The target is the CRISPR-associated endonuclease Cas2 from a Micrarchaeota archaeon. The site is a stretch of its β-sheet, including the C-terminal strand, together with a neighbouring loop.

Target sequence: MQILYLYDIKARNKREFNRVKRSFYYHLNKLALKRSSFRTKSALLIDGTKEQLLDAFFKRFGNKVEVYKVVAKSVEMF

Starting design, an 85-residue minibinder: SIMRVIFTFNPNKGSIEIILEDLDEEYIIKIIKFAKRKIRRIRAKLKASKGNYSEETEDNKRELRFFKLLLRAFEQALRKVRRQQ

The predicted pose of the binder on its target:
């Protein structure tokens, strides 16, 4: 089982956007996720064993980050 | 009832097929609205960098393709859900 996270930073102005963006990527990088988990810079495909870790990460940002979660299956890349 | 959505994103040889399960109509609509907003923002970024090559521009093009495919897949899922109800 895998989970696809789709997210975007919400901000009302440029200063807030830059502040949230810096904090978001600082903490995201600390999770040490595989680069292959990022389908794009806004789409993260994660093994189900890491669901609690990612849910806690996104919750830290509250309404500053919009996030949607779907249960997914993936086919291995060749 | 359980609904399944198949989403395939294949940029070159690294194809990924995602089978999305257990989505209700309201959540599908939320994701469609999110994808449309995302596409609008990415297009604005690409317009601002028009004609200039960079890694950021290529990343934005790849992201645009991903969200367009996602939007198409979820619009199809919405039609399927509505037909079965």
């Amino acid at each position: 089982m895998q989970i696809l996270y789709l997210y975007d930073i919400k901000a009302r102005n440029k200063r807030e956007f830059n502040r949230v963006k810096r904090s978001f990527y600082y903490h995201l990088n600390k999770l040490a996720l595989k680069r292959s988990s990022f389908r794009t810079k806004s789409a993260l495909l994660i093994d189900g064993t890491k669901e609690q870790l990612l849910d806690a990460f996104f919750k830290r940002f509250g309404n500053k980050v919009e996030v949607y979660k779907v249960v997914a299956k993936s086919v291995e890349m060749f | 009832s359980i609904m399944r959505v198949i989403f395939t994103f294949n940029p070159n040889k690294g194809s990924i097929e995602i089978i999305l399960e257990d989505l209700d109509e309201e959540y599908i609509i939320k994701i469609i609205k999110f994808a449309k907003r995302k596409i609008r923002r990415i297009r604005a970024k690409l317009k601002a960098s028009k004609g200039n090559y960079s890694e950021e521009t290529e990343d934005n093009k790849r992201e645009l393709r991903f969200f367009k495919l996602l939007l198409r897949a979820f619009e199809q899922a919405l039609r399927k859900v509505r037909r079965q109800q």

The binder's second strand pairs with the target's backbone around K73 and V75. Its first helix lies across target L6, D8, E66 and Y68, and its second helix meets the target's R39–S42 loop. All structures here are computed, and each edit's effect on binding is estimated from the modelled interface, with nothing measured. Each candidate is made from and compared with the reference, the best design so far.

Q: What does R41→K do in the binder's first helix?

A: The candidate is a comparable predicted binder, so the starting design remains the reference. Arginine and lysine both form a salt bridge with target D8, which suggests that either positive side chain serves here.

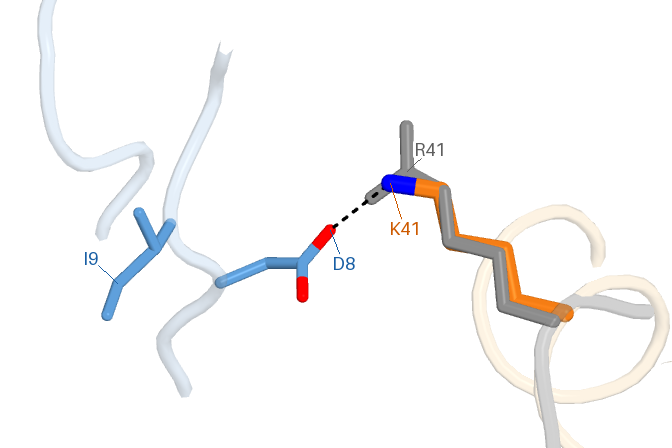
R41→K with target D8 and I9, showing the old side chain in gray, the new one in orange and target residues in blue. Here and below, any dashes link polar atoms that lie close in one sampled model; a bond that most other predictions lack is treated as absent in the text.

Q: How does K13→V, in a binder loop, fare?

A: It makes neither a better nor a poorer predicted binder and is left out. Lysine has no lasting contact with the target, and valine only grazes target M77 and F78. Binder R62 and E63 lose hydrogen bonds to the target loop's backbone, at no evident net cost.

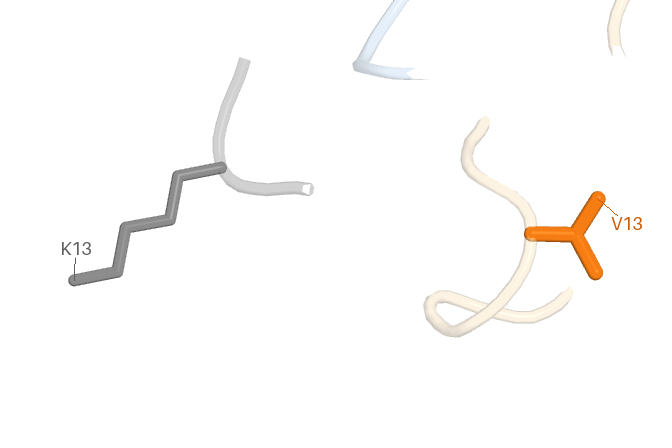
K13→V, with the old binder overlaid on the new pose and no target residue near enough to draw.

Q: What follows from E17→L in the binder's second strand?

A: The result is a better predicted binder, which becomes the reference. The backbone hydrogen bond to target V75 persists, but where glutamate rests against V75, leucine rests against target M77. These hydrophobic neighbours plausibly suit leucine better than a carboxylate, although this candidate alone cannot separate the new packing from the removal of the negative charge.

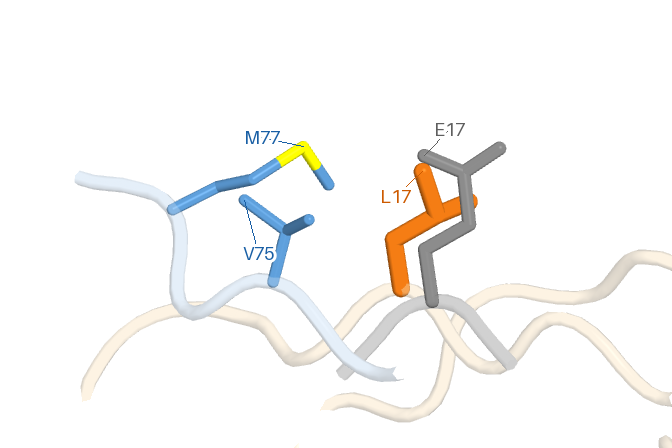
E17→L beside target V75 and M77.

Q: What happens with R37→D in the binder's first helix?

A: This candidate is a poorer predicted binder and is dropped. Arginine forms a salt bridge with target E66, whereas aspartate loses it and sits near the similarly charged target D8. Trading attraction for repulsion probably outweighs a new contact between binder F66 and target L4.

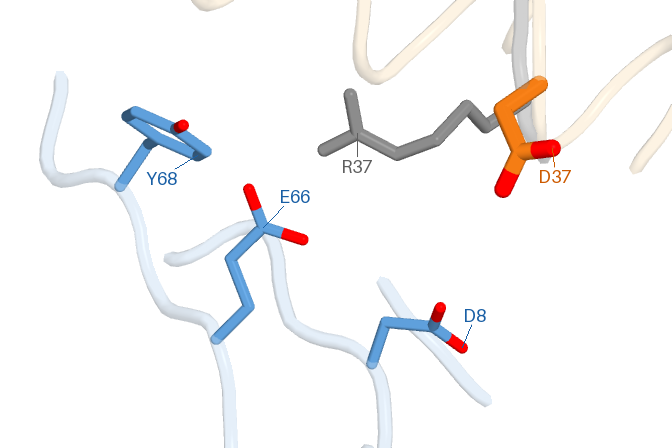
R37→D with target D8, E66 and Y68.

Q: How does S15→L in the binder's second strand compare?

A: It gives an equivalent predicted binder, so serine stays. Both residues lie against target M77 and share a backbone hydrogen bond with it. Strand pairing uses main-chain atoms, and the larger side chain appears to add little.

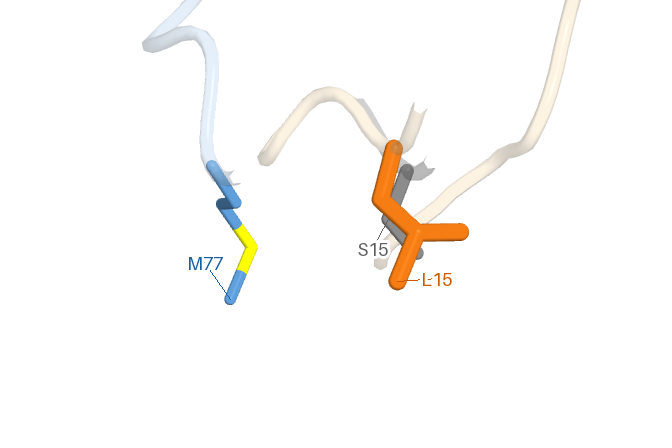
S15→L next to target M77.

Q: What is the effect of F34→Y in the binder's first helix?

A: A far poorer predicted binder results, and phenylalanine is retained. Its ring nestles among target L6, Y7, D8, E66 and Y68. Tyrosine gains a hydrogen bond to the Y7 backbone but stops packing against Y7 and D8. Binder K30 also loses contact with target Y68, and binder F67 with target L6. Accommodating the hydroxyl may disturb a close fit by more than the hydrogen bond repays.

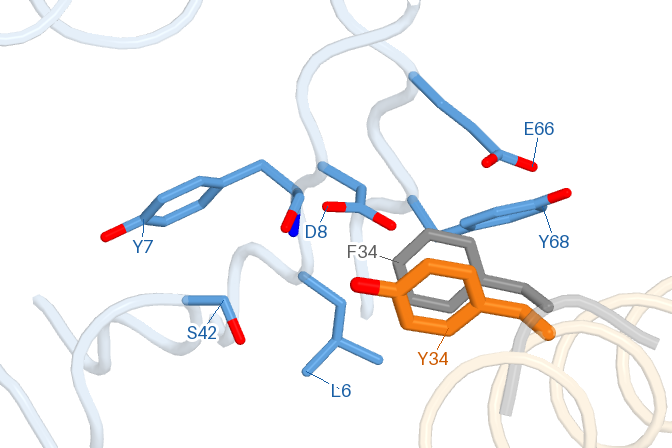
F34→Y among target L6, Y7, D8, S42, E66 and Y68.

Q: Where does L17→I, in the second strand, leave the binder?

A: As a predicted binder it is about level with the reference, which keeps leucine. Isoleucine preserves both the backbone bond to target V75 and the packing against target M77, so the branching of this side chain seems unimportant.

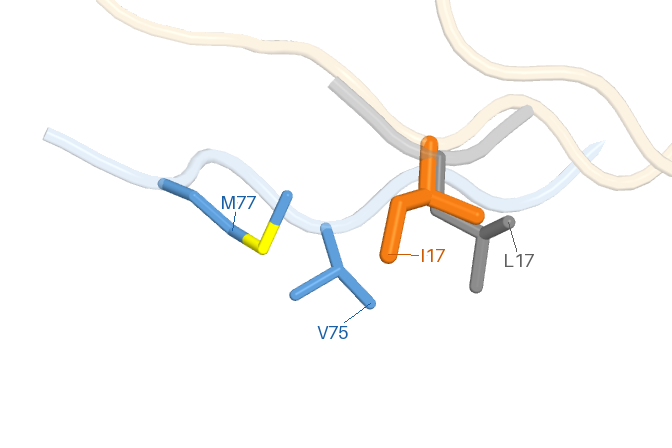
L17→I beside target V75 and M77.

Q: What does F9→L do in the binder's first strand?

A: It yields a poorer predicted binder and is not kept. Neither residue touches the target consistently, yet the binder shifts position. Binder S15, L17 and I19 lose their backbone bonds to target M77, V75 and K73, while binder F66 and F74 gain contacts with target L4 and V70. Phenylalanine may help hold the binder in the shape that strand pairing requires.

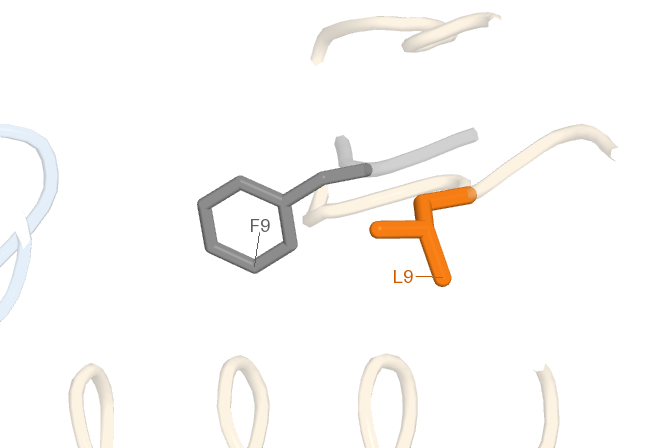
F9→L, with the old binder superimposed on the new pose and no target residue within drawing range.

Q: How does the binder respond to I31→V in its first helix?

A: It becomes a much poorer predicted binder, so isoleucine stays. Valine still touches target Y68, but the strand pairing changes: binder S15 bonds to target F78 instead of M77, and binder L17 loses its bond to target V75. Binder L20 leaves target L4, while binder I16 picks up target M77. One likely reading is that the extra carbon of isoleucine supports packing that keeps the strand aligned.

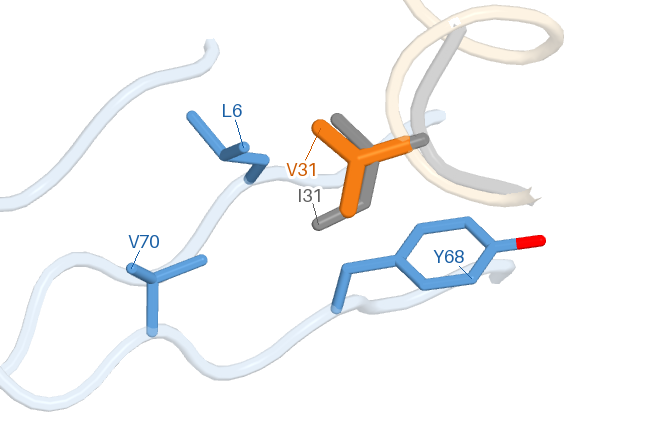
I31→V with target L6, Y68 and V70.

Q: What comes of F34→N in the binder's first helix?

A: The candidate is a far poorer predicted binder and is discarded. Of the ring's contacts, the small, polar asparagine keeps only target Y68. Binder S15 and L17 lose their strand bonds, and binder E63 its bond to the target S42 backbone, despite new contacts from binder I16 and K38. Taken with the tyrosine result, this points to a site that suits a large ring with no polar tip.

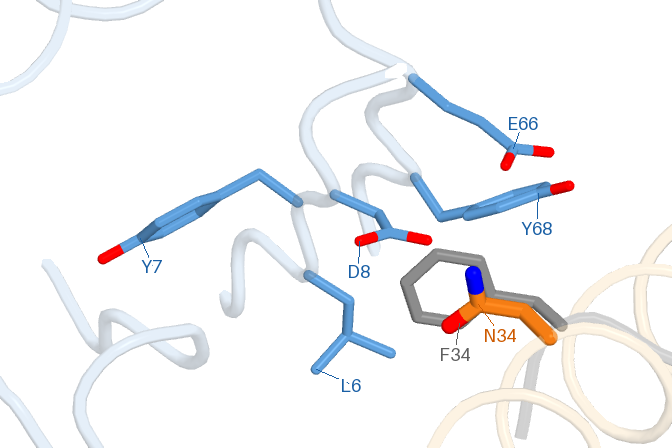
F34→N among target L6, Y7, D8, E66 and Y68.

Q: How does L17→K in the binder's second strand turn out?

A: It is a similar predicted binder, and the reference is unchanged. Lysine keeps the backbone bond to target V75 but gives up the packing against target M77. Elsewhere, binder K45 is no longer close to the like-charged target K41. Since leucine, isoleucine and lysine all serve, the earlier gain may owe more to removing glutamate than to touching M77.

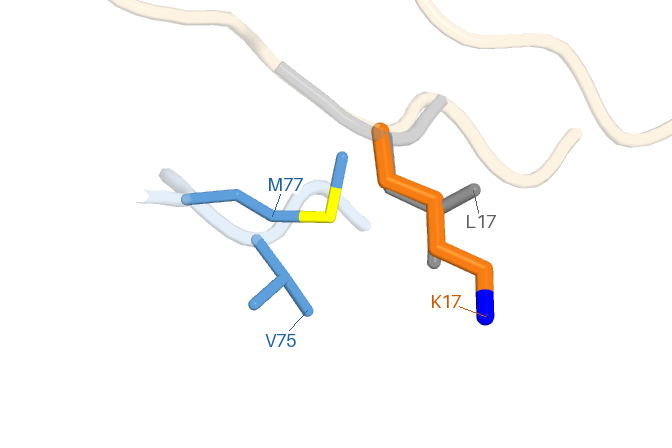
L17→K beside target V75 and M77.

Q: What does K38→M change in the binder's first helix?

A: It makes the design a poorer predicted binder, so lysine remains. Methionine still lies against target D8 but cannot reproduce the salt bridge to it, and the hydrogen bond to target S42 disappears. Binder S15 again slips to target F78, and binder L17 loses its strand bond. The charged tip apparently provides anchoring that a neutral chain of similar length lacks.

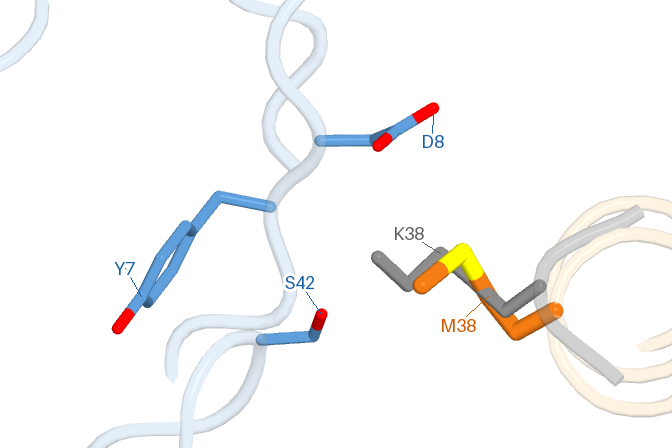
K38→M with target Y7, D8 and S42.

Q: What is the outcome of E63→Y in the binder's second helix?

A: This is a much poorer predicted binder, and the edit is set aside. Glutamate hydrogen-bonds to both the backbone and side chain of target S42. Tyrosine keeps only the packing against target T40 and K41. Binder N60 also loses its bond to target K41, and binder F66 and F67 part from target L6, suggesting that the bulky ring unsettles the helix as well as removing a polar anchor.

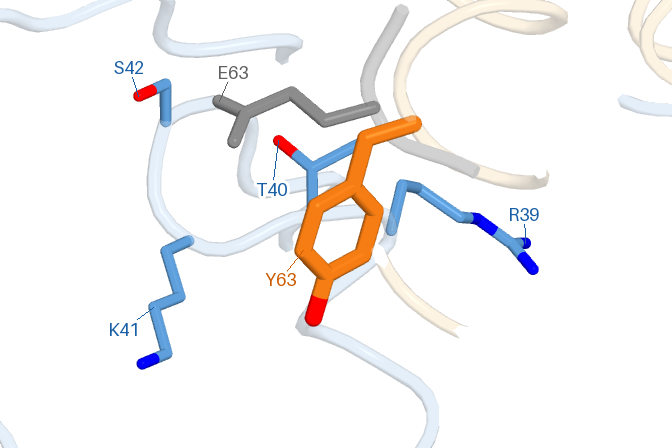
E63→Y with target R39, T40, K41 and S42.

Q: How does P11→E in the binder's first strand fare?

A: The candidate is a better predicted binder and takes over as the reference, carrying both E11 and L17. Proline makes no regular contact, whereas glutamate forms a salt bridge with target R39. Binder I16 and I18 also settle against that arginine, and I16 against target E76. The charge pair probably helps organise this packing, though losing proline's backbone constraint could contribute.

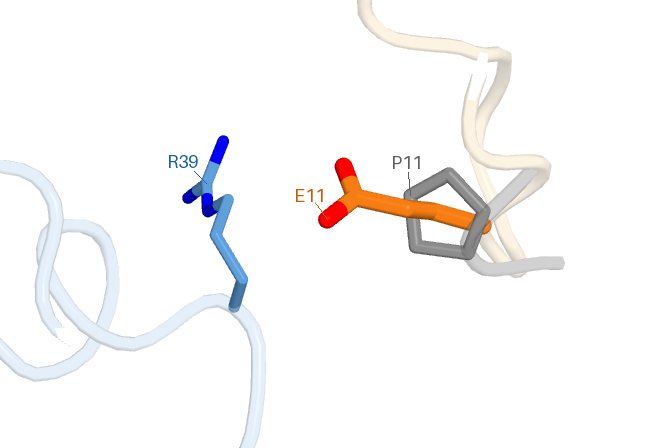
P11→E next to target R39.

Q: What does the binder edit L17→K do in this reference?

A: The predicted binder is much the same, and leucine is kept. Here both residues make only the backbone bond to target V75, further hinting that packing against target M77 is dispensable. Binder F9 loses a contact that it now makes with target R39, with little apparent effect.

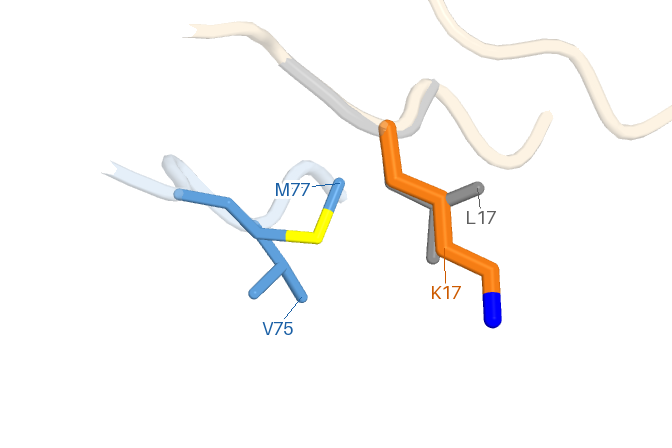
L17→K with target V75 and M77.

Q: What happens with L23→Y, in the loop before the binder's first helix?

A: The edit produces a far poorer predicted binder and is not carried forward. Either side chain touches target V70, but with tyrosine, binder S15 loses its backbone bond to target M77, and binder F9 and I16 lose contact with target R39 and S74, respectively. The larger ring may fit badly and displace the strands, though the local contact does not itself explain the loss.

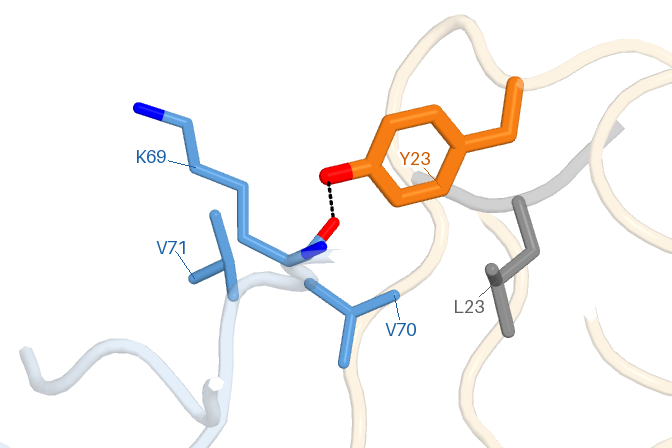
L23→Y beside target K69, V70 and V71.

Q: How does L70→M in the binder's second helix compare?

A: The two designs are comparable predicted binders, so leucine stays. Both side chains rest against target L6, a contact that seems to accept either of these similarly sized hydrophobic residues.

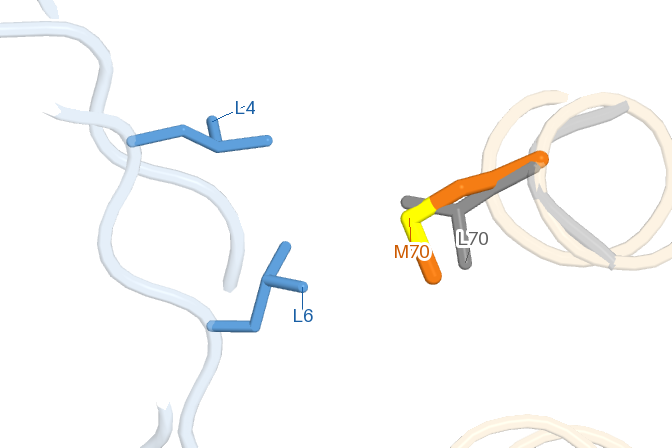
L70→M with target L4 and L6.

Q: What follows from R62→H in the binder's second helix?

A: It is about as good a predicted binder as the reference, which keeps arginine. Histidine maintains the hydrogen bond to the target R39 backbone and adds a contact with target T40. Either donor appears adequate, and the extra packing brings no clear benefit.

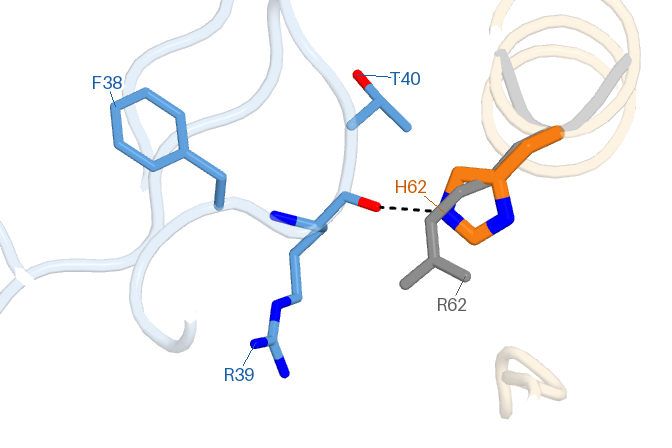
R62→H with target F38, R39 and T40.

The best design overall carries E17→L and P11→E. It is a far better predicted binder than the starting design, and its interface is modelled with confidence.

Final sequence: SIMRVIFTFNENKGSILIILEDLDEEYIIKIIKFAKRKIRRIRAKLKASKGNYSEETEDNKRELRFFKLLLRAFEQALRKVRRQQ

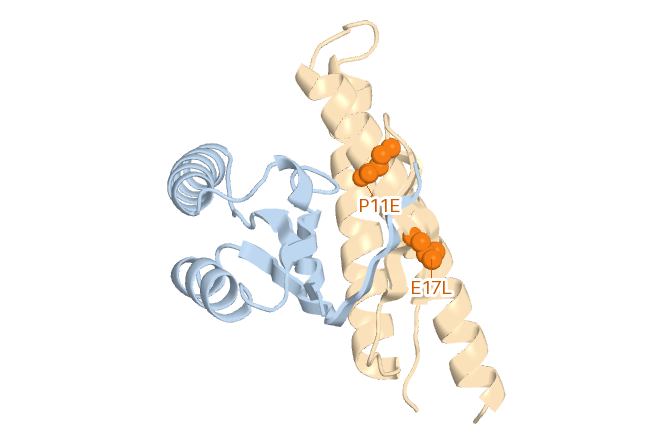
The whole final complex, with the target in pale blue, the binder in pale orange and the side chains that differ from the start as orange spheres.

Against this target, the predictions favor a binder that pairs its strand with the target's C-terminal strand, through the backbones of binder positions 15, 17, 19 and 21. Side chains there have some freedom: serine or leucine serves at 15, and leucine, isoleucine or lysine is preferable to glutamate at 17.

The hydrophobic fit is stricter. The models favor binder F34 in the patch around target L6 and Y68, binder I31 against target Y68, and binder L23 against target V70, with binder F9 apparently supporting the pose. Binder position 70 accepts leucine or methionine.

Around that core, the predictions favor complementary polar groups: positive side chains at binder 37, 38 and 41 for target E66 and D8, glutamate at binder 11 for target R39, and glutamate at binder 63 for target S42. On the binder, they argue against neutralising 38, reversing the charge at 37, shrinking 9 or 31, adding polarity at 34, or placing tyrosine at 23 or 63.